A tryptophan sat on one of the target's strands, near leucines, an isoleucine and several lysines, in a site that mixed greasy side chains with positive charge. The target was a cache domain-containing protein from Arcobacter sp., and the binder was a 94-residue helical minibinder.

Target sequence: MFSKIVKIGLGVALCSTLSFATTADEAKTFVEKAAKLCAEKGEAECINAFNVKEGEFIQGELYIFGYDFNGTVKAFGGKPQMVGKNLFNLKGAGGKMLIQELVKTAKTGEGWVDYKWSNPVTNKIADKTSFVKKINDNFWIGAGYYK

Starting binder: EFDFFFSEFFDEEALEEELEEEDEESDEMVQFYLQMQMIYQQIKSDEDDEEPREFLKDLQSEFNKFYKKNYKKHKNNPLFKQLARIMRFLRYLI

A model of the two together, with the target as the first chain:
Amino acid sequence: MFSKIVKIGLGVALCSTLSFATTADEAKTFVEKAAKLCAEKGEAECINAFNVKEGEFIQGELYIFGYDFNGTVKAFGGKPQMVGKNLFNLKGAGGKMLIQELVKTAKTGEGWVDYKWSNPVTNKIADKTSFVKKINDNFWIGAGYYK
Amino acid sequence: EFDFFFSEFFDEEALEEELEEEDEESDEMVQFYLQMQMIYQQIKSDEDDEEPREFLKDLQSEFNKFYKKNYKKHKNNPLFKQLARIMRFLRYLI
């Protein structure tokens, strides 16, 4: 049975979905892949991998980001120069403390957070839902999809 | 679609130079830069949305305090000057 997305055919509809949008399952799987690398190779190695421009952990709209629990950047997608900046007090529209909300969820172990963030492919603000996961007592990582 | 205002006012060169600094004002300047960029993008995505415009008024108050406090120390800092230019630009949007 096909949904309304298969007007041209199943293969084309699936290709369009995969080409233009990341799903929640893809974001979570991406974070779990990144966490596995940290478990296997250690913190220094995985953080280095997350910060390789056009590496396997920075793929358009889908990228690994990460912070310590004080809001200091460990990985920032396509801007590795951001590593070391503290963004704990960064506010979004309505005064929402964006990084503090992510840290709060990461402290529980893992979870989903909804917020507005710039899409690096379109350079436009969009609704983003991210899966965040604690790696160890030093830092946590996440990845999200834009709606 | 290429956004000429975005590219003119959100110059990555000044930001990247400041990212090498490690002081508290550097973190604050980077936070202001990101907040101003997001506000601009929010206003552009929905020109009738009042929420980002209200946030801009609060951010302007915070930035004015920061700017006055840090002017003597940072008046020649490229990102510090860039932030002042961006804030003036954003005022035309409200």
């Amino acid at each position: 049975m096909f949904s309304k997305i298969v007007k041209i055919g199943l293969g084309v509809a699936l290709c369009s979905t995969l080409s233009f949008a990341t799903t929640a399952d893809e974001a979570k799987t991406f974070v779990e892949k990144a966490a596995k690398l940290c478990a296997e190779k250690g913190e220094a190695e995985c953080i280095n991998a997350f910060n390789v421009k056009e590496g396997e952990f920075i793929q358009g709209e889908l990228y690994i980001f990460g912070y310590d629990f004080n809001g200091t950047v460990k990985a920032f997608g396509g801007k590795p120069q951001m590593v070391g900046k503290n963004l704990f007090n960064l506010k979004g529209a309505g005064g929402k403390m964006l990084i503090q909300e992510l840290v709060k969820t990461a402290k529980t172990g893992e979870g989903w957070v909804d917020y507005k963030w710039s899409n690096p492919v379109t350079n436009k603000i969009a609704d983003k839902t991210s899966f965040v996961k604690k790696i160890n007592d030093n830092f946590w990582i996440g990845a999200g999809y834009y709606k | 679609e290429f956004d000429f205002f975005f590219s003119e006012f959100f110059d990555e060169e000044a930001l990247e130079e400041e990212l090498e600094e490690e002081d508290e004002e550097s973190d604050e300047m980077v936070q202001f830069y990101l907040q101003m960029q997001m506000i601009y993008q929010q206003i552009k995505s929905d020109e009738d949305d009042e929420e980002p415009r209200e946030f801009l008024k609060d951010l302007q108050s915070e930035f004015n305090k920061f700017y006055k406090k840090n002017y003597k120390k940072h008046k020649n800092n490229p990102l510090f000057k860039q932030l002042a230019r961006i804030m003036r630009f954003l005022r035309y949007l409200i």

All structures and binding effects here were computed predictions, and none was measured. The binder's third helix ran from target N86 past L90 and W117 to I125. Its second helix lay by target K79 to K85, and its fourth by K91 to G95. Each round applied a few swaps to the current lead, initially the starting binder.

## Round 1: Q35F+M38W

With Q35F+M38W, predicted affinity fell sharply. Binder Q35 had hydrogen-bonded to the backbone of target K91, while M38 nestled among target L90, L98, W117 and I125. Phenylalanine could not make that bond, and tryptophan may have been too bulky, but the variant could not be placed reliably enough to tell.

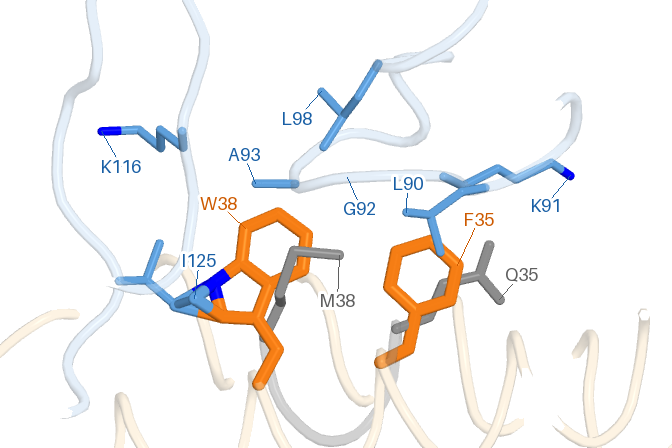
Q35F+M38W near target L90, K91 and I125, with old side chains gray, new ones orange and target residues blue. The close-ups each come from a single predicted structure, whose polar contacts are dashed; the description keeps to bonds found in a majority of the models.

## Round 2: Q35F+M38L+F55L

Carrying Q35F+M38L+F55L, the binder was probably far weaker than the current lead. Binder F35 lost the backbone bond, and L38 kept only target W117. On the fourth helix, F55 had covered target K91, G92, A93 and G95, whereas L55 reached just G94. Staying hydrophobic apparently did not make up for lost reach.

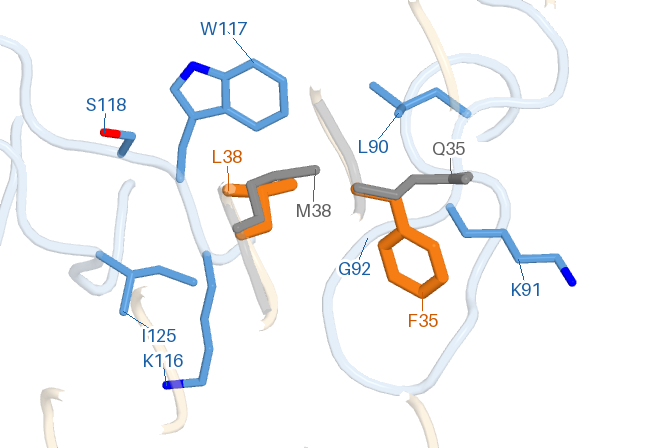
Q35F+M38L beside target L90, K91, G92 and W117.

## Round 3: F5L+S45Q

The predicted takeaway for F5L+S45Q: binding improved. Binder S45, on the third helix, had only grazed target I125. The longer glutamine lay against K124 and I125 and hydrogen-bonded to the I125 backbone, although binder Q41 lost touch with K124. Position 5 made no lasting contact either way, so S45Q was the likelier cause. Both swaps entered the current lead.

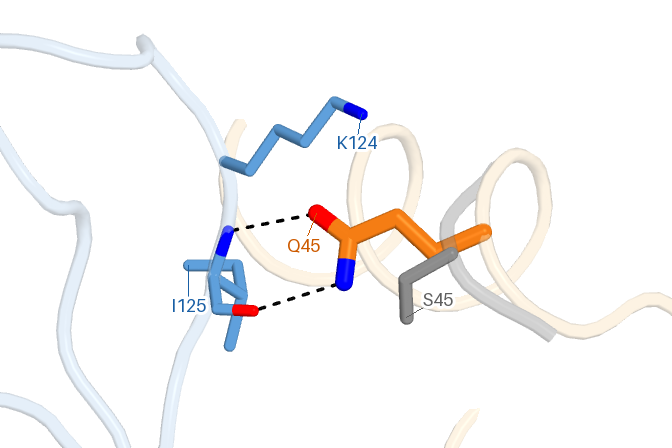
S45Q next to target K124 and I125.

## Round 4: D27E+Q45R

The computed effect of D27E+Q45R on affinity was strongly detrimental. Binder D27 had bonded to the backbone of target N86, and Q45 to that of I125. Longer side chains might have overshot those partners, and arginine brought positive charge near target K124. With no trustworthy pose, these remained guesses.

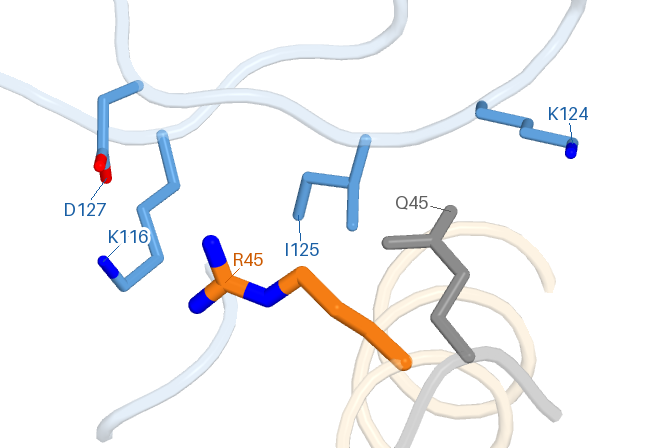
Q45R with target K116, K124, I125 and D127.

## Round 5: E16D+Q31I+P52V

With E16D+Q31I+P52V, modelled affinity stayed about where it was. Binder I31 gave up glutamine's hydrogen bond to the target N86 backbone, but kept L87 and N89 and added L90, plausibly an even trade. Binder positions 16 and 52 stayed marginal, with D16 brushing target Q81 and V52 brushing A93. The current lead was unchanged.

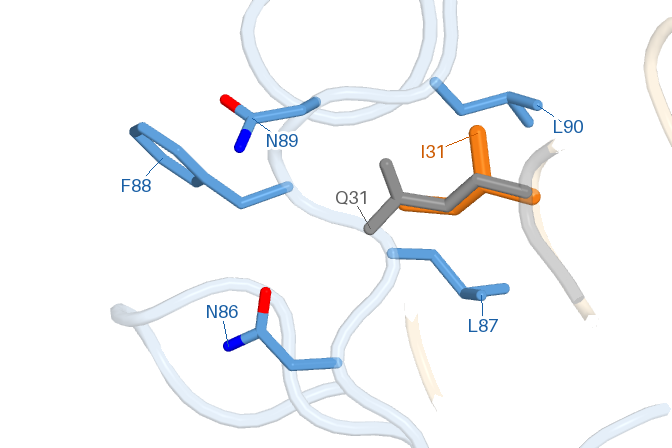
Q31I against target N86, L87, N89 and L90.

## Round 6: D27I+Q31Y+Q42F

Carrying D27I+Q31Y+Q42F, the binder was predicted to be much weaker. Binder positions 27 and 31 both lost their bonds to the target N86 backbone. F42 spread beyond target I125 to G92, A93 and K116, but binder L34 lost L90, M38 lost W117 and S26 lost its bond to K85. The rings may have gained surface at their neighbors' expense.

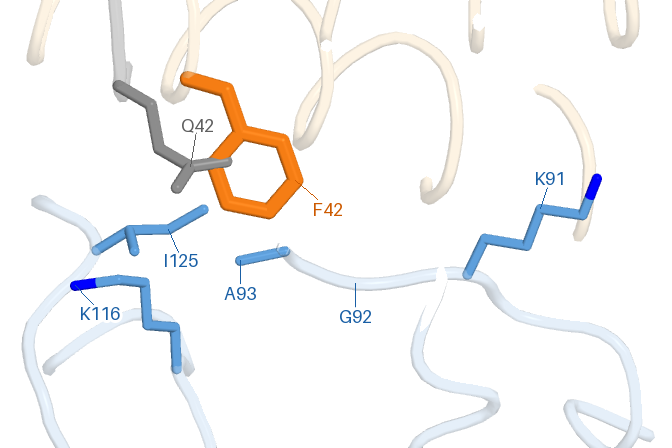
Q42F among target G92, A93, K116 and I125.

## Round 7: E51Q+P52E

For E51Q+P52E, the prediction was that binding deteriorated. Binder E51, on the fourth helix, had rested on target A93 and G94, while Q51 only skimmed G94. Position 52 had no stable contact before or after. The lost packing may have mattered, as may a change in local helix shape on removing proline.

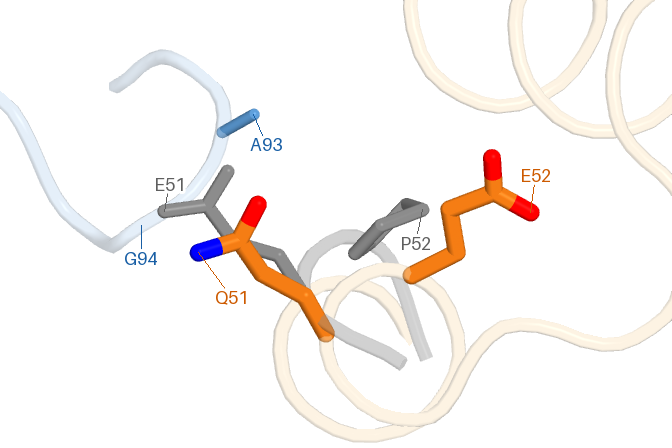
E51Q+P52E near target A93 and G94.

## Round 8: E12R+E16Y+E62V

The expected effect of E12R+E16Y+E62V on affinity was very harmful. Binder E12 and E62 had formed salt bridges with target K79 and K91, respectively, and both vanished. Y16 gained target F76, K79, Q81 and M82, but binder L19 and V30 came off M82. The new aromatic contact evidently could not offset those losses.

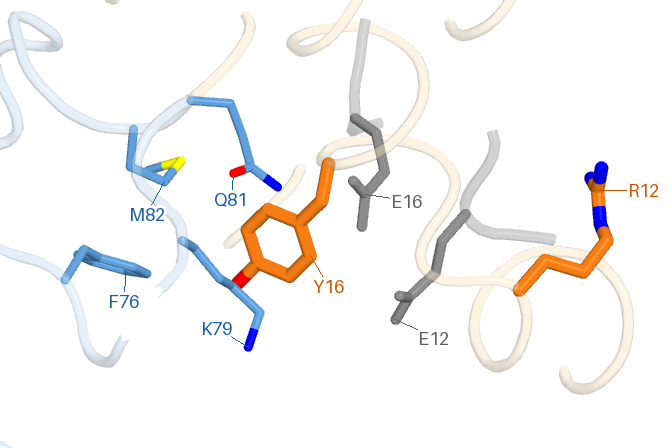
E12R+E16Y near target F76, K79, Q81 and M82, with the old binder laid onto the new pose.

## Round 9: E12W+L34V+Q45F

With E12W+L34V+Q45F, computed affinity dropped steeply. Binder W12 touched target K79 and M82 but could form no salt bridge. Shortening binder L34 to valine, in the middle of the third helix, kept target L90 and lost L87. F45 held none of glutamine's contacts. Every swap sacrificed something, so blame could not be assigned to one.

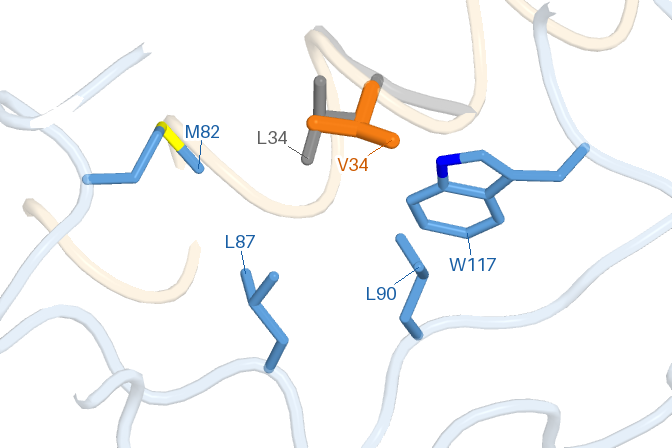
L34V with target M82, L87, L90 and W117.

## Round 10: E12D+Q31R

Carrying E12D+Q31R, the binder was probably about as strong as the current lead. Binder D12 preserved the salt bridge to target K79, suggesting that charge mattered more than length there. R31 kept glutamine's contacts, including the N86 backbone bond, and its long stem also reached target L90. Neither swap was carried forward.

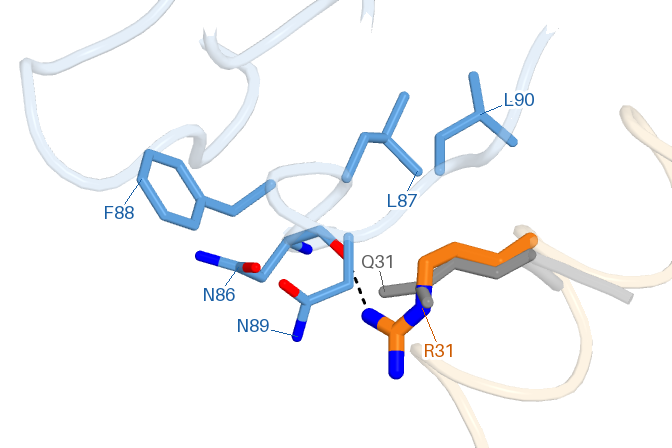
Q31R alongside target N86, L87, N89 and L90.

## Round 11: E16R+Q31E+Q41S

The modelled takeaway for E16R+Q31E+Q41S: binding deteriorated badly. Binder Q41 had bonded to the target N123 backbone and leaned on I125; serine, apparently too short, scarcely reached I125. E31 moved its hydrogen bond from target N86 to N89. R16 made no lasting contact, and the neighboring salt bridge from binder E12 to target K79 disappeared.

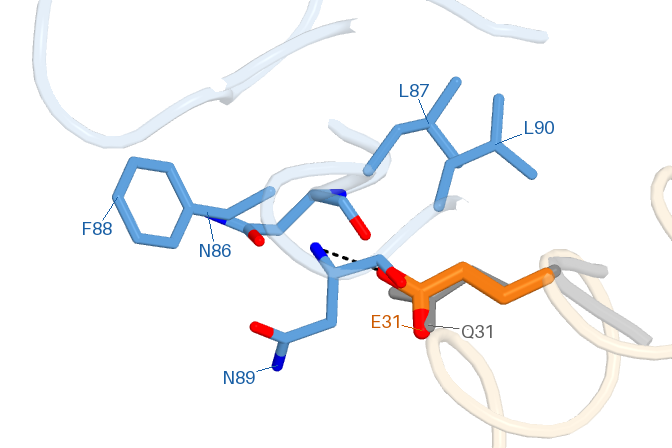
Q31E by target N86, L87, N89 and L90.

## Round 12: E21R+M38K+Q45D

The predicted effect of E21R+M38K+Q45D on affinity was severely detrimental. No dependable pose emerged, leaving only inference. Binder M38 had lain against target W117 and I125, a poor environment for lysine's charge. Aspartate shortened binder position 45, and arginine replaced the loop residue E21 close to positively charged target K85.

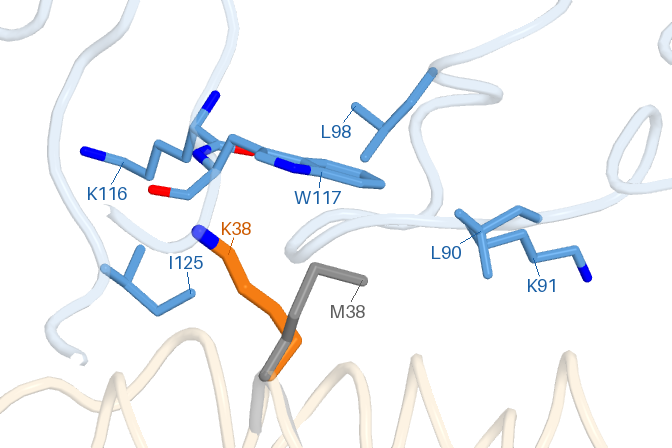
M38K near target L90, W117 and I125, with the variant laid onto the earlier design's pose.

## Round 13: Q31I+Q35R+E62R

With Q31I+Q35R+E62R, expected affinity fell. Binder R62 put a like charge beside target K91, where there had been a salt bridge. R35 shifted its backbone bond from target K91 to G92, and binder F55 lost contact with both. I31 made the same contacts as in round 5, which pointed suspicion at the arginines.

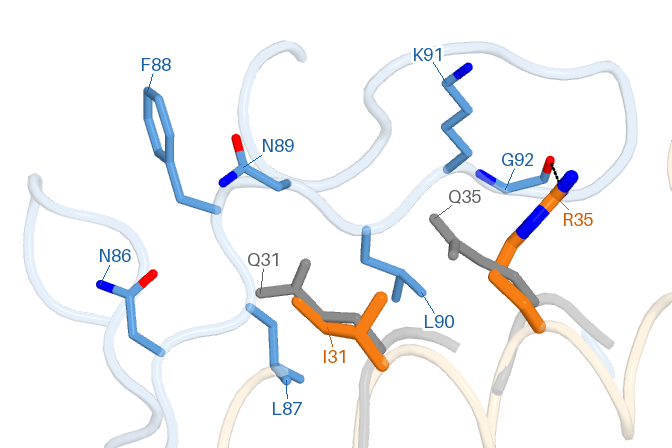
Q31I+Q35R along the target stretch from N86 to G92.

## Round 14: E22Y+M38W

Carrying E22Y+M38W, the binder was probably far weaker than the current lead. Binder W38 kept target W117 and I125 and added L90, G92 and L98, while Y22, in the loop, merely brushed target G84. However, binder L19 lost target Q81 and M82, and E21 lost its bond to K85. Either swap could have dislodged that end of the binder.

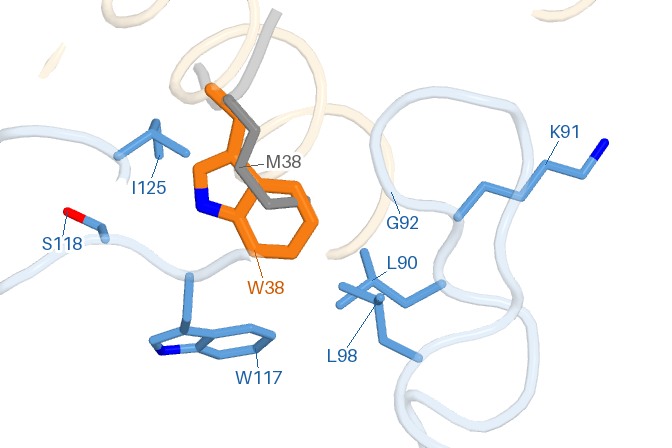
M38W amid target L90, G92, L98, W117 and I125.

## Round 15: D27S+M38E+Q45D

For D27S+M38E+Q45D, the computed verdict was that binding deteriorated greatly. Binder S27 retained the bond to target N86. E38 abandoned target W117 and I125 for G92 and A93, bonding to the A93 backbone, as might be expected of a charge avoiding a greasy patch. D45 lost its hold on the target, and binder Q41 lost its N123 bond.

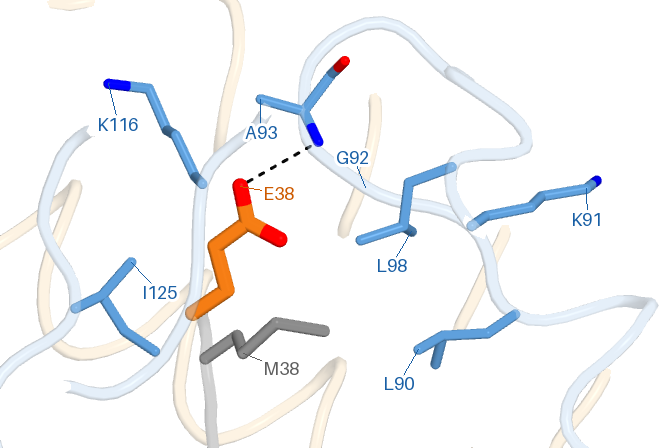
M38E near target G92, A93 and I125.

## Round 16: E21N+Q31I+Q42M

The predicted effect of E21N+Q31I+Q42M on affinity was beneficial. Binder N21 kept the bond to target K85, which used the binder's backbone. I31 again traded the N86 bond for contact with target L90. M42 added target A93 to I125, and binder M38 gained G92. Flexible methionine plausibly fitted without crowding its neighbors, though no swap was tested alone. All three entered the current lead.

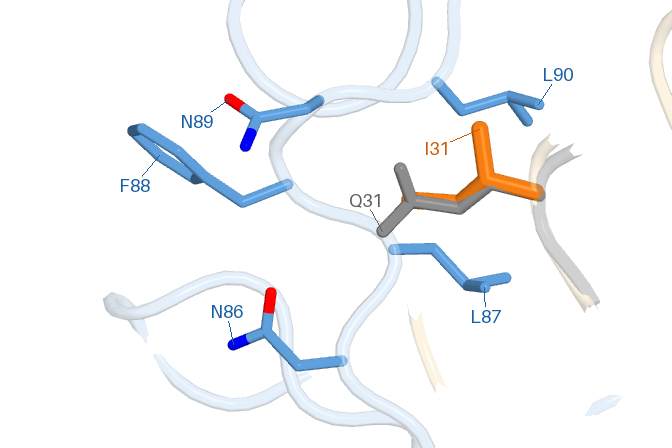
Q31I beside target L87, N89 and L90.

## The resulting design

The best design was the round 16 variant, F5L+E21N+Q31I+Q42M+S45Q relative to the start. It had a confidently modelled interface and was predicted to bind far better than the starting binder.

Final binder: EFDFLFSEFFDEEALEEELENEDEESDEMVIFYLQMQMIYQMIKQDEDDEEPREFLKDLQSEFNKFYKKNYKKHKNNPLFKQLARIMRFLRYLI

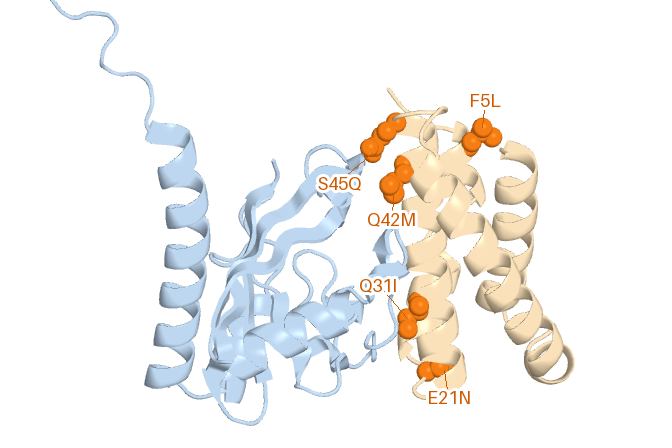
The whole final complex, with the target pale blue, the binder pale orange and side chains that differ from the start as orange spheres.

## What the predictions favored

Since swaps always came in groups, these preferences were inferences. The predictions favored moderate-sized hydrophobic side chains along the binder's third helix: I31 and L34 against target L87 and L90, M38 against W117 and I125, and M42 against A93 and I125. Position 31 was fairly tolerant, whereas every variant replacing M38 fared far worse. Binder L19 and V30 covered target M82, and F55 lay over K91 to A93.

Around that core, they favored polar side chains able to reach the target's backbone: binder D27 to N86, Q35 to K91, Q41 to N123 and Q45 to I125. Target lysines were best met by acids, with glutamate or aspartate at binder position 12 for K79, D27 for K85 and E62 for K91.

The things to avoid were charge at binder position 38, positive charge facing target lysines, shorter side chains at 34, 41, 45 or 55, and large rings whose new contacts came with the loss of existing ones.